Scientist: How does a binder grip a surface where aspartates sit among hydrophobic side chains? That is the problem posed by the strands and loops at this site on a DUF7668 domain-containing protein from Gammaproteobacteria.

The target sequence is: MSQNIVAVEDEHASHPIATDWRPMLAEVVERFVKGDFNLSNPVSGVLPVETDVARHNKDYVTSYGQPLASLSNEVWNSSCAQWMGTHWDIIIDLCTATDGISDLVLTGKVVNINGKAMFTVGLIYVP

The starting nanobody is: QVQLQESGGGLVQAGGSLRLSCAASGGRISKYAVGWFRQAPGKEREFVAASTGSGGTTYYADSVRGRFTISRDNAKNTVYLEMNSLKPEDTAVYYCAATRFLSSEEPTPSQFNFWGQGTQVTVSS

Folding the sequences together gives this model.
Amino acid sequence: MSQNIVAVEDEHASHPIATDWRPMLAEVVERFVKGDFNLSNPVSGVLPVETDVARHNKDYVTSYGQPLASLSNEVWNSSCAQWMGTHWDIIIDLCTATDGISDLVLTGKVVNINGKAMFTVGLIYVP
Amino acid sequence: QVQLQESGGGLVQAGGSLRLSCAASGGRISKYAVGWFRQAPGKEREFVAASTGSGGTTYYADSVRGRFTISRDNAKNTVYLEMNSLKPEDTAVYYCAATRFLSSEEPTPSQFNFWGQGTQVTVSS
Repeated sequence: MSQNIVAVEDEHASHPIATDWRPMLAEVVERFVKGDFNLSNPVSGVLPVETDVARHNKDYVTSYGQPLASLSNEVWNSSCAQWMGTHWDIIIDLCTATDGISDLVLTGKVVNINGKAMFTVGLIYVP
Repeated sequence: QVQLQESGGGLVQAGGSLRLSCAASGGRISKYAVGWFRQAPGKEREFVAASTGSGGTTYYADSVRGRFTISRDNAKNTVYLEMNSLKPEDTAVYYCAATRFLSSEEPTPSQFNFWGQGTQVTVSS
């Protein structure tokens, strides 16, 4: 049973990713698991993926050499959000079939627009 | 959750050297910014040195610049603090700390989410 985590506007420290955001973020990752780095069909709350971002992410995951896997619940214990004054920068730890939680991350931004969190997909990489 | 364990503290004469180690488990240290902080009795925990992730930038407090060096060995999942030209005022408990985000300003303890238990460094005159 997970606790309900709310988004925190704290410029000085990072906080866990808000519980309400997790379903849309997990869906984005499910699309990537299936090889759809462009999000060809829209995901509610997620902005269209920039073409160069999608290409980078596909190429990076391919060269990494392990297939992505669905997020385990454990990723939320180490994934985090940082308020930047106008939006949150987020880091989501990614899973692979081989490693479970891997050294890959997905980055991105969340902006709260009219009470709805809107996610922009960032880069996948090893920090 | 990443867990951190410091080692390498001890008693050393002024002018001597020590190397502290921060071993990480339960997470990959390359994914974290890492800082060293210290706390003398009756004083606030103060910043010593920090390293942003792999290939990142290092920061040093003015009081240790030129004497202390932070470094990483990601293969061993370990961060080091090499301390040279030690002075009695360096006497403190030294803590290693980690976070996913590190601001562009001087690191503060509140920015760090994960902390080790600390290792004592005592510099005798």

Colleague: All the structures and binding effects we discuss are computed predictions, not measurements. Numbering runs sequentially along each chain, without an antibody scheme. Replacements are always in the binder, which initially makes contact through Arg28 and Lys31 in CDR1, and Arg100, Phe101 and Asn113 in CDR3.

Scientist: What about valine in place of Ser30 in CDR1, with glutamate in place of Ser110 in CDR3?

Colleague: Ser30 only grazes target Pro127, and Ser110 target His12 and Ala13. The predicted effect is positive, making this candidate the current lead. Val30 rests against target Asp103 and Val126, and Glu110 against His12, although binder Arg28 leaves target Ser102. Fuller packing probably helps, but either replacement could be responsible.

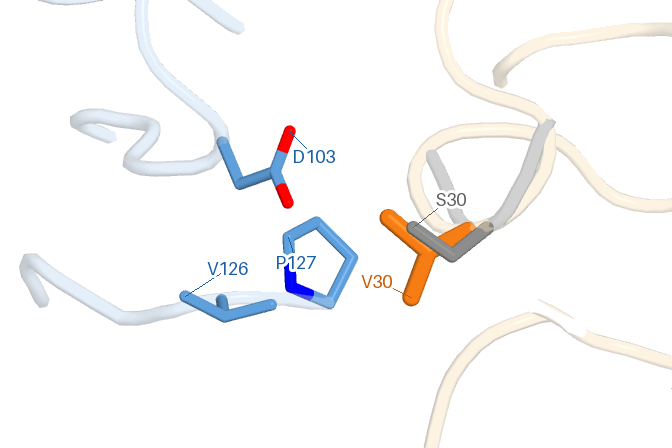
Valine in place of Ser30 near target Asp103, Val126 and Pro127, with the old side chain gray, the new one orange and target residues blue. Throughout, dashed lines are the polar contacts of just the one model drawn; a bond that most other predictions lack is treated as absent in the text.

Scientist: And tyrosine in place of Arg28, with leucine in place of Gly53 in CDR2?

Colleague: Arg28 forms a salt bridge with target Asp103, while Gly53 has no stable contact. The predicted effect is neutral, so the current lead stays. Tyr28 lies against target Ser102 and Asp103, and Leu53 finds no partner. Binder Lys31 gains target Val105, while Val30 loses Asp103. New packing may offset the missing salt bridge.

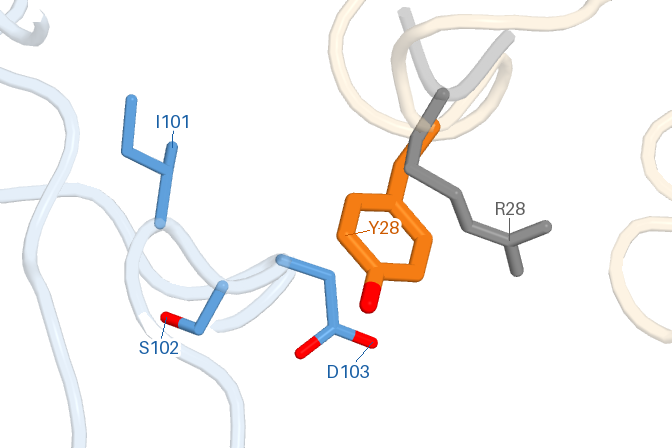
Tyrosine in place of Arg28, with target Ile101, Ser102 and Asp103.

Scientist: What happens with tryptophan in place of Arg100 and tyrosine in place of Phe101?

Colleague: Arg100 pairs with target Asp93, hydrogen-bonds to the Ser78 backbone and lies against Cys80 and Ile91. Phe101 nestles among target Ser14, Cys80, Ala81, Gln82, Asp89, Ile90 and Ile91. The predicted effect is strongly negative. No reliable binding arrangement emerges, so lost charge and crowding are only plausible explanations.

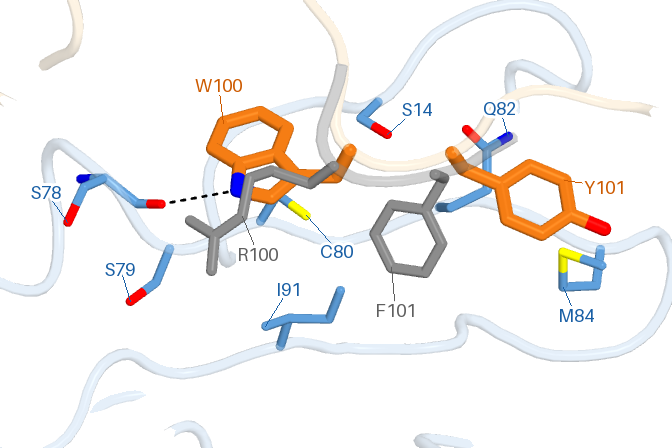
Tryptophan in place of Arg100 and tyrosine in place of Phe101, near target Cys80, Gln82 and Ile91.

Scientist: How about glycine in place of Ala33 in CDR1, and glutamate in place of Gln111 in CDR3?

Colleague: Ala33 has no lasting contact, and Gln111 just brushes target His12. The prediction is essentially unchanged, and neither replacement is kept. Both positions remain peripheral, which may explain it, although binder Ser54 gains a backbone-to-backbone hydrogen bond with target Pro127.

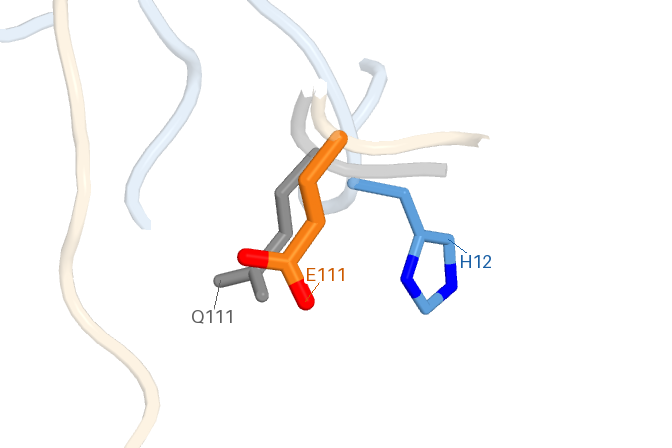
Glutamate in place of Gln111, beside target His12.

Scientist: Suppose there is tyrosine in place of Arg100 and asparagine in place of Glu110?

Colleague: Arg100 holds target Asp93 and Ser78, and Glu110 leans on target His12. Here the predicted effect is sharply negative. Tyr100 contacts target Cys80, Ile91 and Val105 and hydrogen-bonds to Asp93, but the salt bridge and Ser78 bond disappear. Asn110 only skims target Ala13, and Val30 loses target Asp103. A neutral hydrogen bond may substitute poorly for charge pairing, though Asn110 could share the cost.

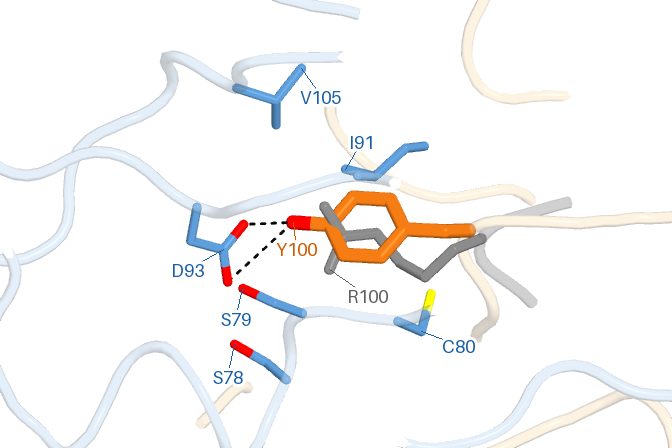
Tyrosine in place of Arg100, with target Ser78, Cys80, Ile91, Asp93 and Val105.

Scientist: What of leucine in place of Arg28 and proline in place of Phe101?

Colleague: Arg28 pairs with target Asp103, and Phe101 spans the target strands around Cys80 and Ile91. This candidate has a large negative predicted effect. Pro101 retains only target Ile91. Leu28 touches target Asp103 without a salt bridge, and Val30 loses that residue. Proline probably covers too little surface and may distort the loop.

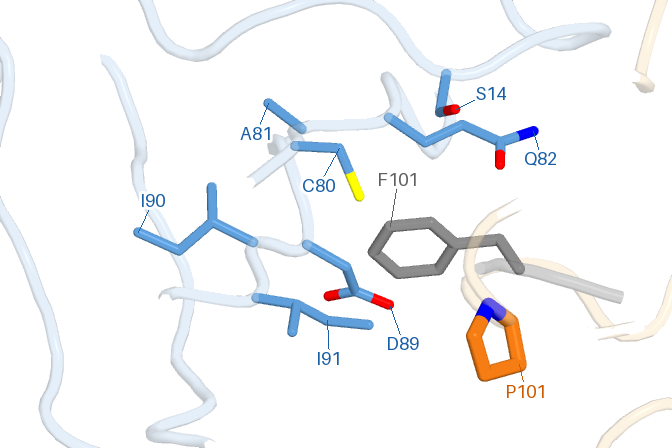
Proline in place of Phe101, with target Ser14, Cys80, Gln82 and Ile91.

Scientist: And leucine in place of both Arg100 and Phe101?

Colleague: Both original residues touch target Cys80 and Ile91, with arginine also reaching Asp93. The predicted effect is heavily negative. The binder cannot be placed with confidence, so contacts offer no explanation, but hydrophobicity alone seems insufficient for this pair.

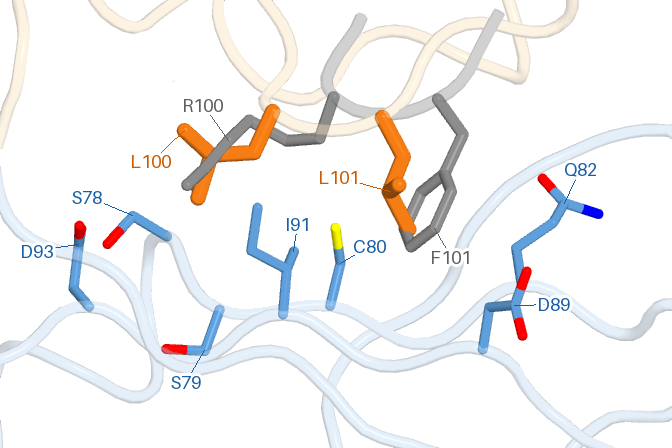
Leucine in place of Arg100 and Phe101, near target Cys80, Ile91 and Asp93.

Scientist: What about glycine in place of Arg100, with methionine in place of Phe101?

Colleague: These remove the partner of target Asp93 and the ring over target Cys80 and Ile91. The predicted effect is negative by a wide margin, and the complex's geometry is uncertain. Presumably glycine leaves a gap, and flexible methionine imitates a flat ring poorly.

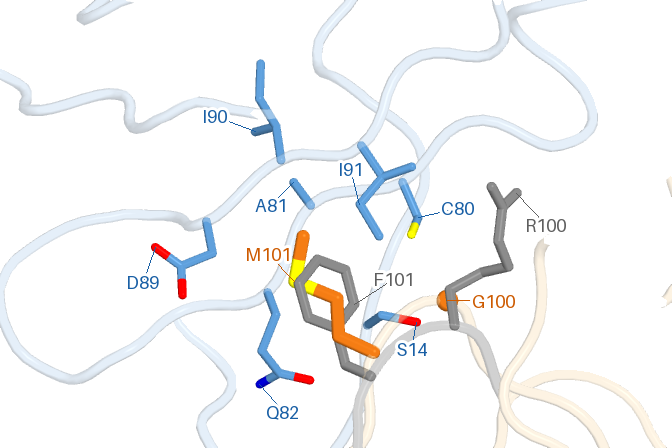
Glycine in place of Arg100 and methionine in place of Phe101, near target Cys80, Gln82 and Ile91.

Scientist: How does CDR3 respond to tyrosine in place of Ser103 and asparagine in place of Gln111?

Colleague: Binder Ser103 has no steady partner, and Gln111 hardly reaches target His12. The predicted effect is positive, and both replacements join the current lead. Tyr103 lies against target Met84 and hydrogen-bonds to Asp89, while Asn111 hydrogen-bonds to the target's His12 backbone. A ring bearing a hydroxyl seems suited to that mixed patch, and the shorter amide may align better. Their contributions cannot be separated.

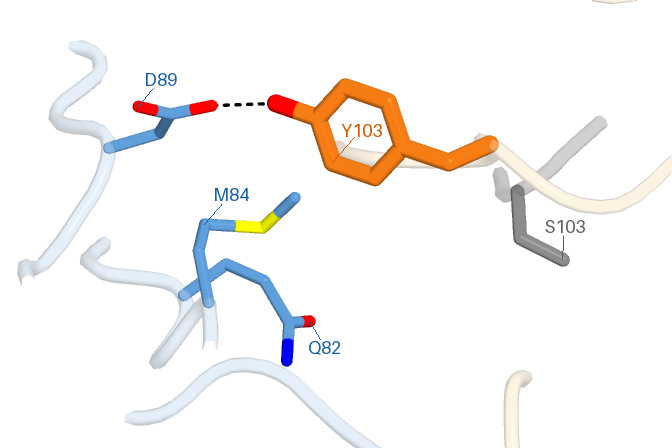
Tyrosine in place of Ser103, with target Gln82, Met84 and Asp89.

Scientist: What follows from isoleucine in place of Lys31 and phenylalanine in place of Tyr103?

Colleague: Lys31 pairs with target Asp93, hydrogen-bonds to the Ser102 backbone and touches Asp103 and Val105. Tyr103 engages target Met84 and Asp89. A strongly negative effect is predicted. Ile31 scarcely meets target Asp93, and Phe103 contacts target Gln82 and Met84 without the Asp89 bond. Arg28 gains a hydrogen bond to the target's Ser102 backbone, while Val30 loses Asp103. Depriving aspartates of polar partners is the likely cost.

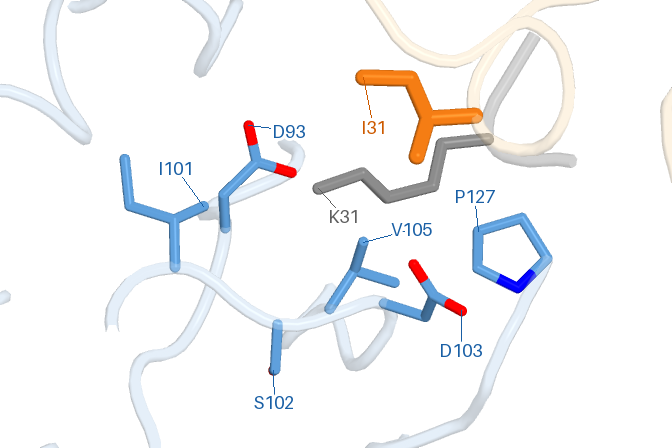
Isoleucine in place of Lys31, with target Asp93, Ser102, Asp103 and Val105.

Scientist: And glycine in place of Arg100, with glutamate in place of Tyr103?

Colleague: The original residues bond to target Asp93 and Asp89, respectively. The predicted effect is severely negative, with no trustworthy placement of the binder. Removing a positive charge and adding a negative one plausibly suits this acidic surface badly.

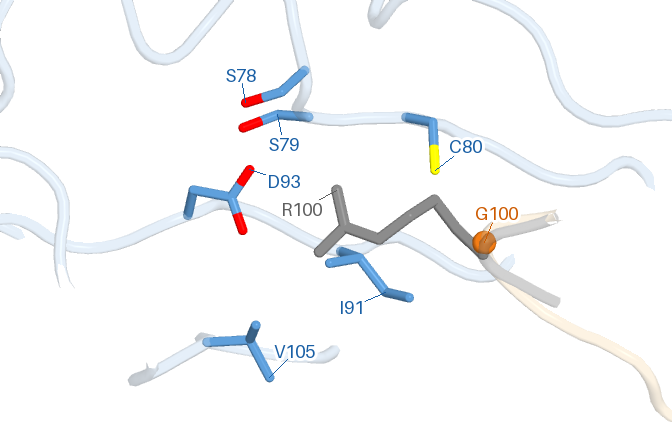
Glycine in place of Arg100, overlaid on the earlier design's pose, with target Ser78, Cys80, Ile91 and Asp93.

Scientist: What about valine in place of Arg28, and aspartate in place of Ser54 in CDR2?

Colleague: Arg28 pairs with target Asp103, and Ser54 grazes target Pro127. The predicted effect is negative. Neither Val28 nor Val30 holds target Asp103, and Asp54 remains marginal. Unlike tyrosine earlier, valine offers no packing in exchange for the salt bridge, which may explain the difference.

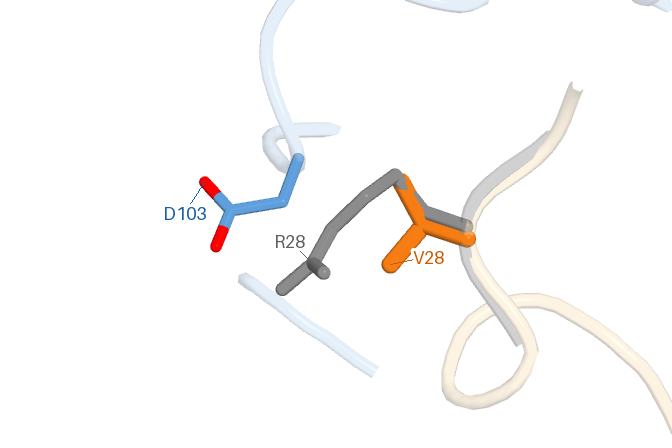
Valine in place of Arg28, with target Asp103.

Scientist: How about lysine in place of Arg28, with glutamine in place of Asn111?

Colleague: Arg28 engages target Asp103, and Asn111 the backbone of target His12. This candidate's predicted effect is negative. Lys28 preserves the salt bridge, but Gln111 lacks the backbone bond, and Val30 and Glu110 slip off target Asp103 and His12. A looser hold on the His12 loop may contribute.

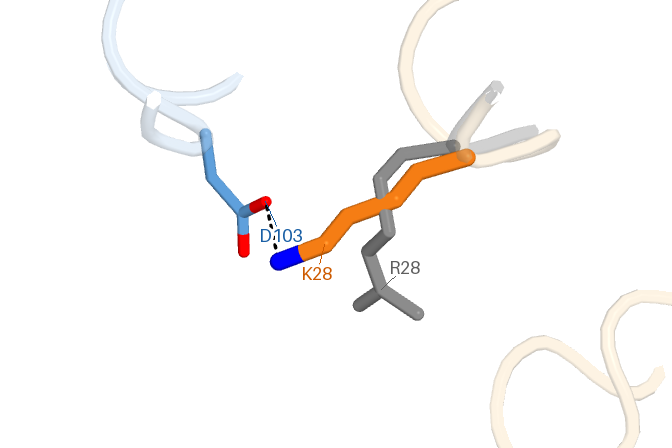
Lysine in place of Arg28, beside target Asp103.

Scientist: And tryptophan in place of Phe101, with histidine in place of Glu110?

Colleague: Phe101 covers the target's strands and Ser14, while Glu110 meets target His12. The predicted effect comes out negative. His110 keeps that contact. Trp101 retains target Gln82, Asp89, Ile90 and Ile91 but loses Ser14, Cys80 and Ala81, suggesting that the larger ring seats less fully.

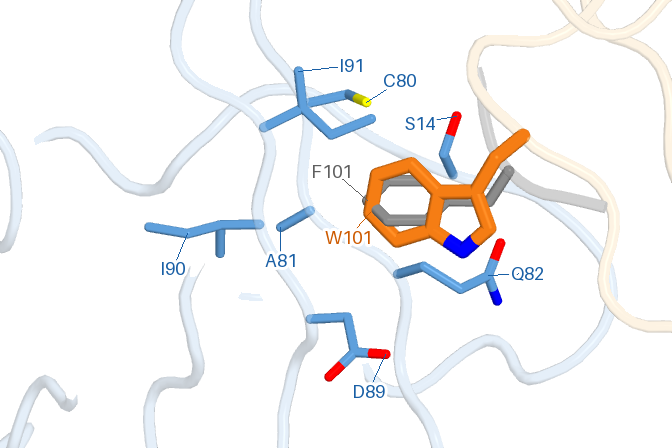
Tryptophan in place of Phe101, with target Ser14, Cys80, Ala81, Gln82 and Ile91.

Scientist: What happens with lysine in place of Arg28 and serine in place of Glu110?

Colleague: Their present partners are target Asp103 and His12. A negative effect is predicted. Lys28 keeps the salt bridge, Ser110 merely brushes target His12 and Ala13, and Val30 loses target Asp103. Reduced packing may matter, although lysine is never tried alone and could carry its own cost.

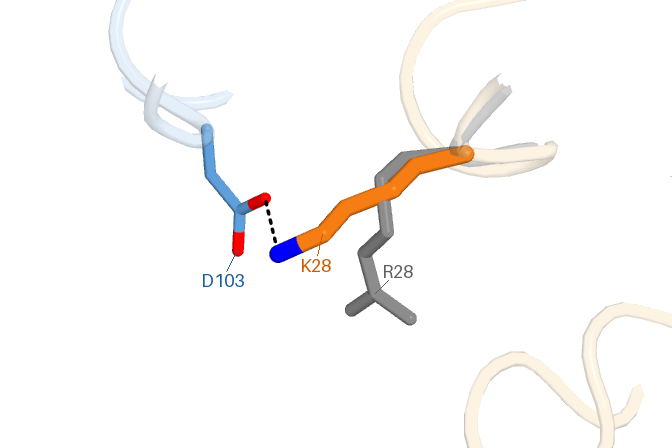
Lysine in place of Arg28, shown with target Asp103.

Scientist: Which design is best overall?

Colleague: The current lead, carrying Val30, Tyr103, Glu110 and Asn111. Against the start, the predicted effect is strongly positive, and the interface is modelled with confidence.

Its sequence is: QVQLQESGGGLVQAGGSLRLSCAASGGRIVKYAVGWFRQAPGKEREFVAASTGSGGTTYYADSVRGRFTISRDNAKNTVYLEMNSLKPEDTAVYYCAATRFLYSEEPTPENFNFWGQGTQVTVSS

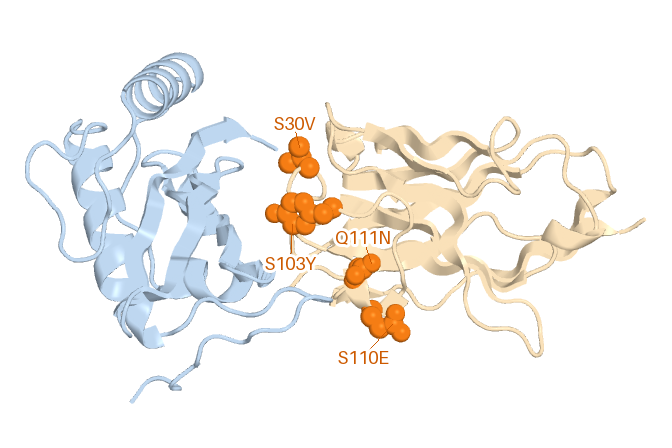
The whole final complex, with the target pale blue, the binder pale orange and side chains that differ from the start as orange spheres.

Scientist: So what does this target want from a binder?

Colleague: The predictions favor positive charges facing its aspartates: binder Lys31 and Arg100 at target Asp93, and Arg28 at target Asp103, although a candidate with Tyr28 holds level. They also favor Phe101's ring across the target strands.

Around that center, the preferred design sets compact, hydrophobic Val30 against target Val126, and Tyr103's ring and hydroxyl against target Met84 and Asp89. Glu110 packs against target His12, while the short amides of Asn111 and Asn113 bond to the target backbone at His12 and Ser14.

The predictions disfavor candidates that remove the charge at binder position 31 or 100, reshape Phe101, or give up the hydrogen bonds of Tyr103 or Asn111. Since the replacements come in pairs, each preference for a single position remains an inference.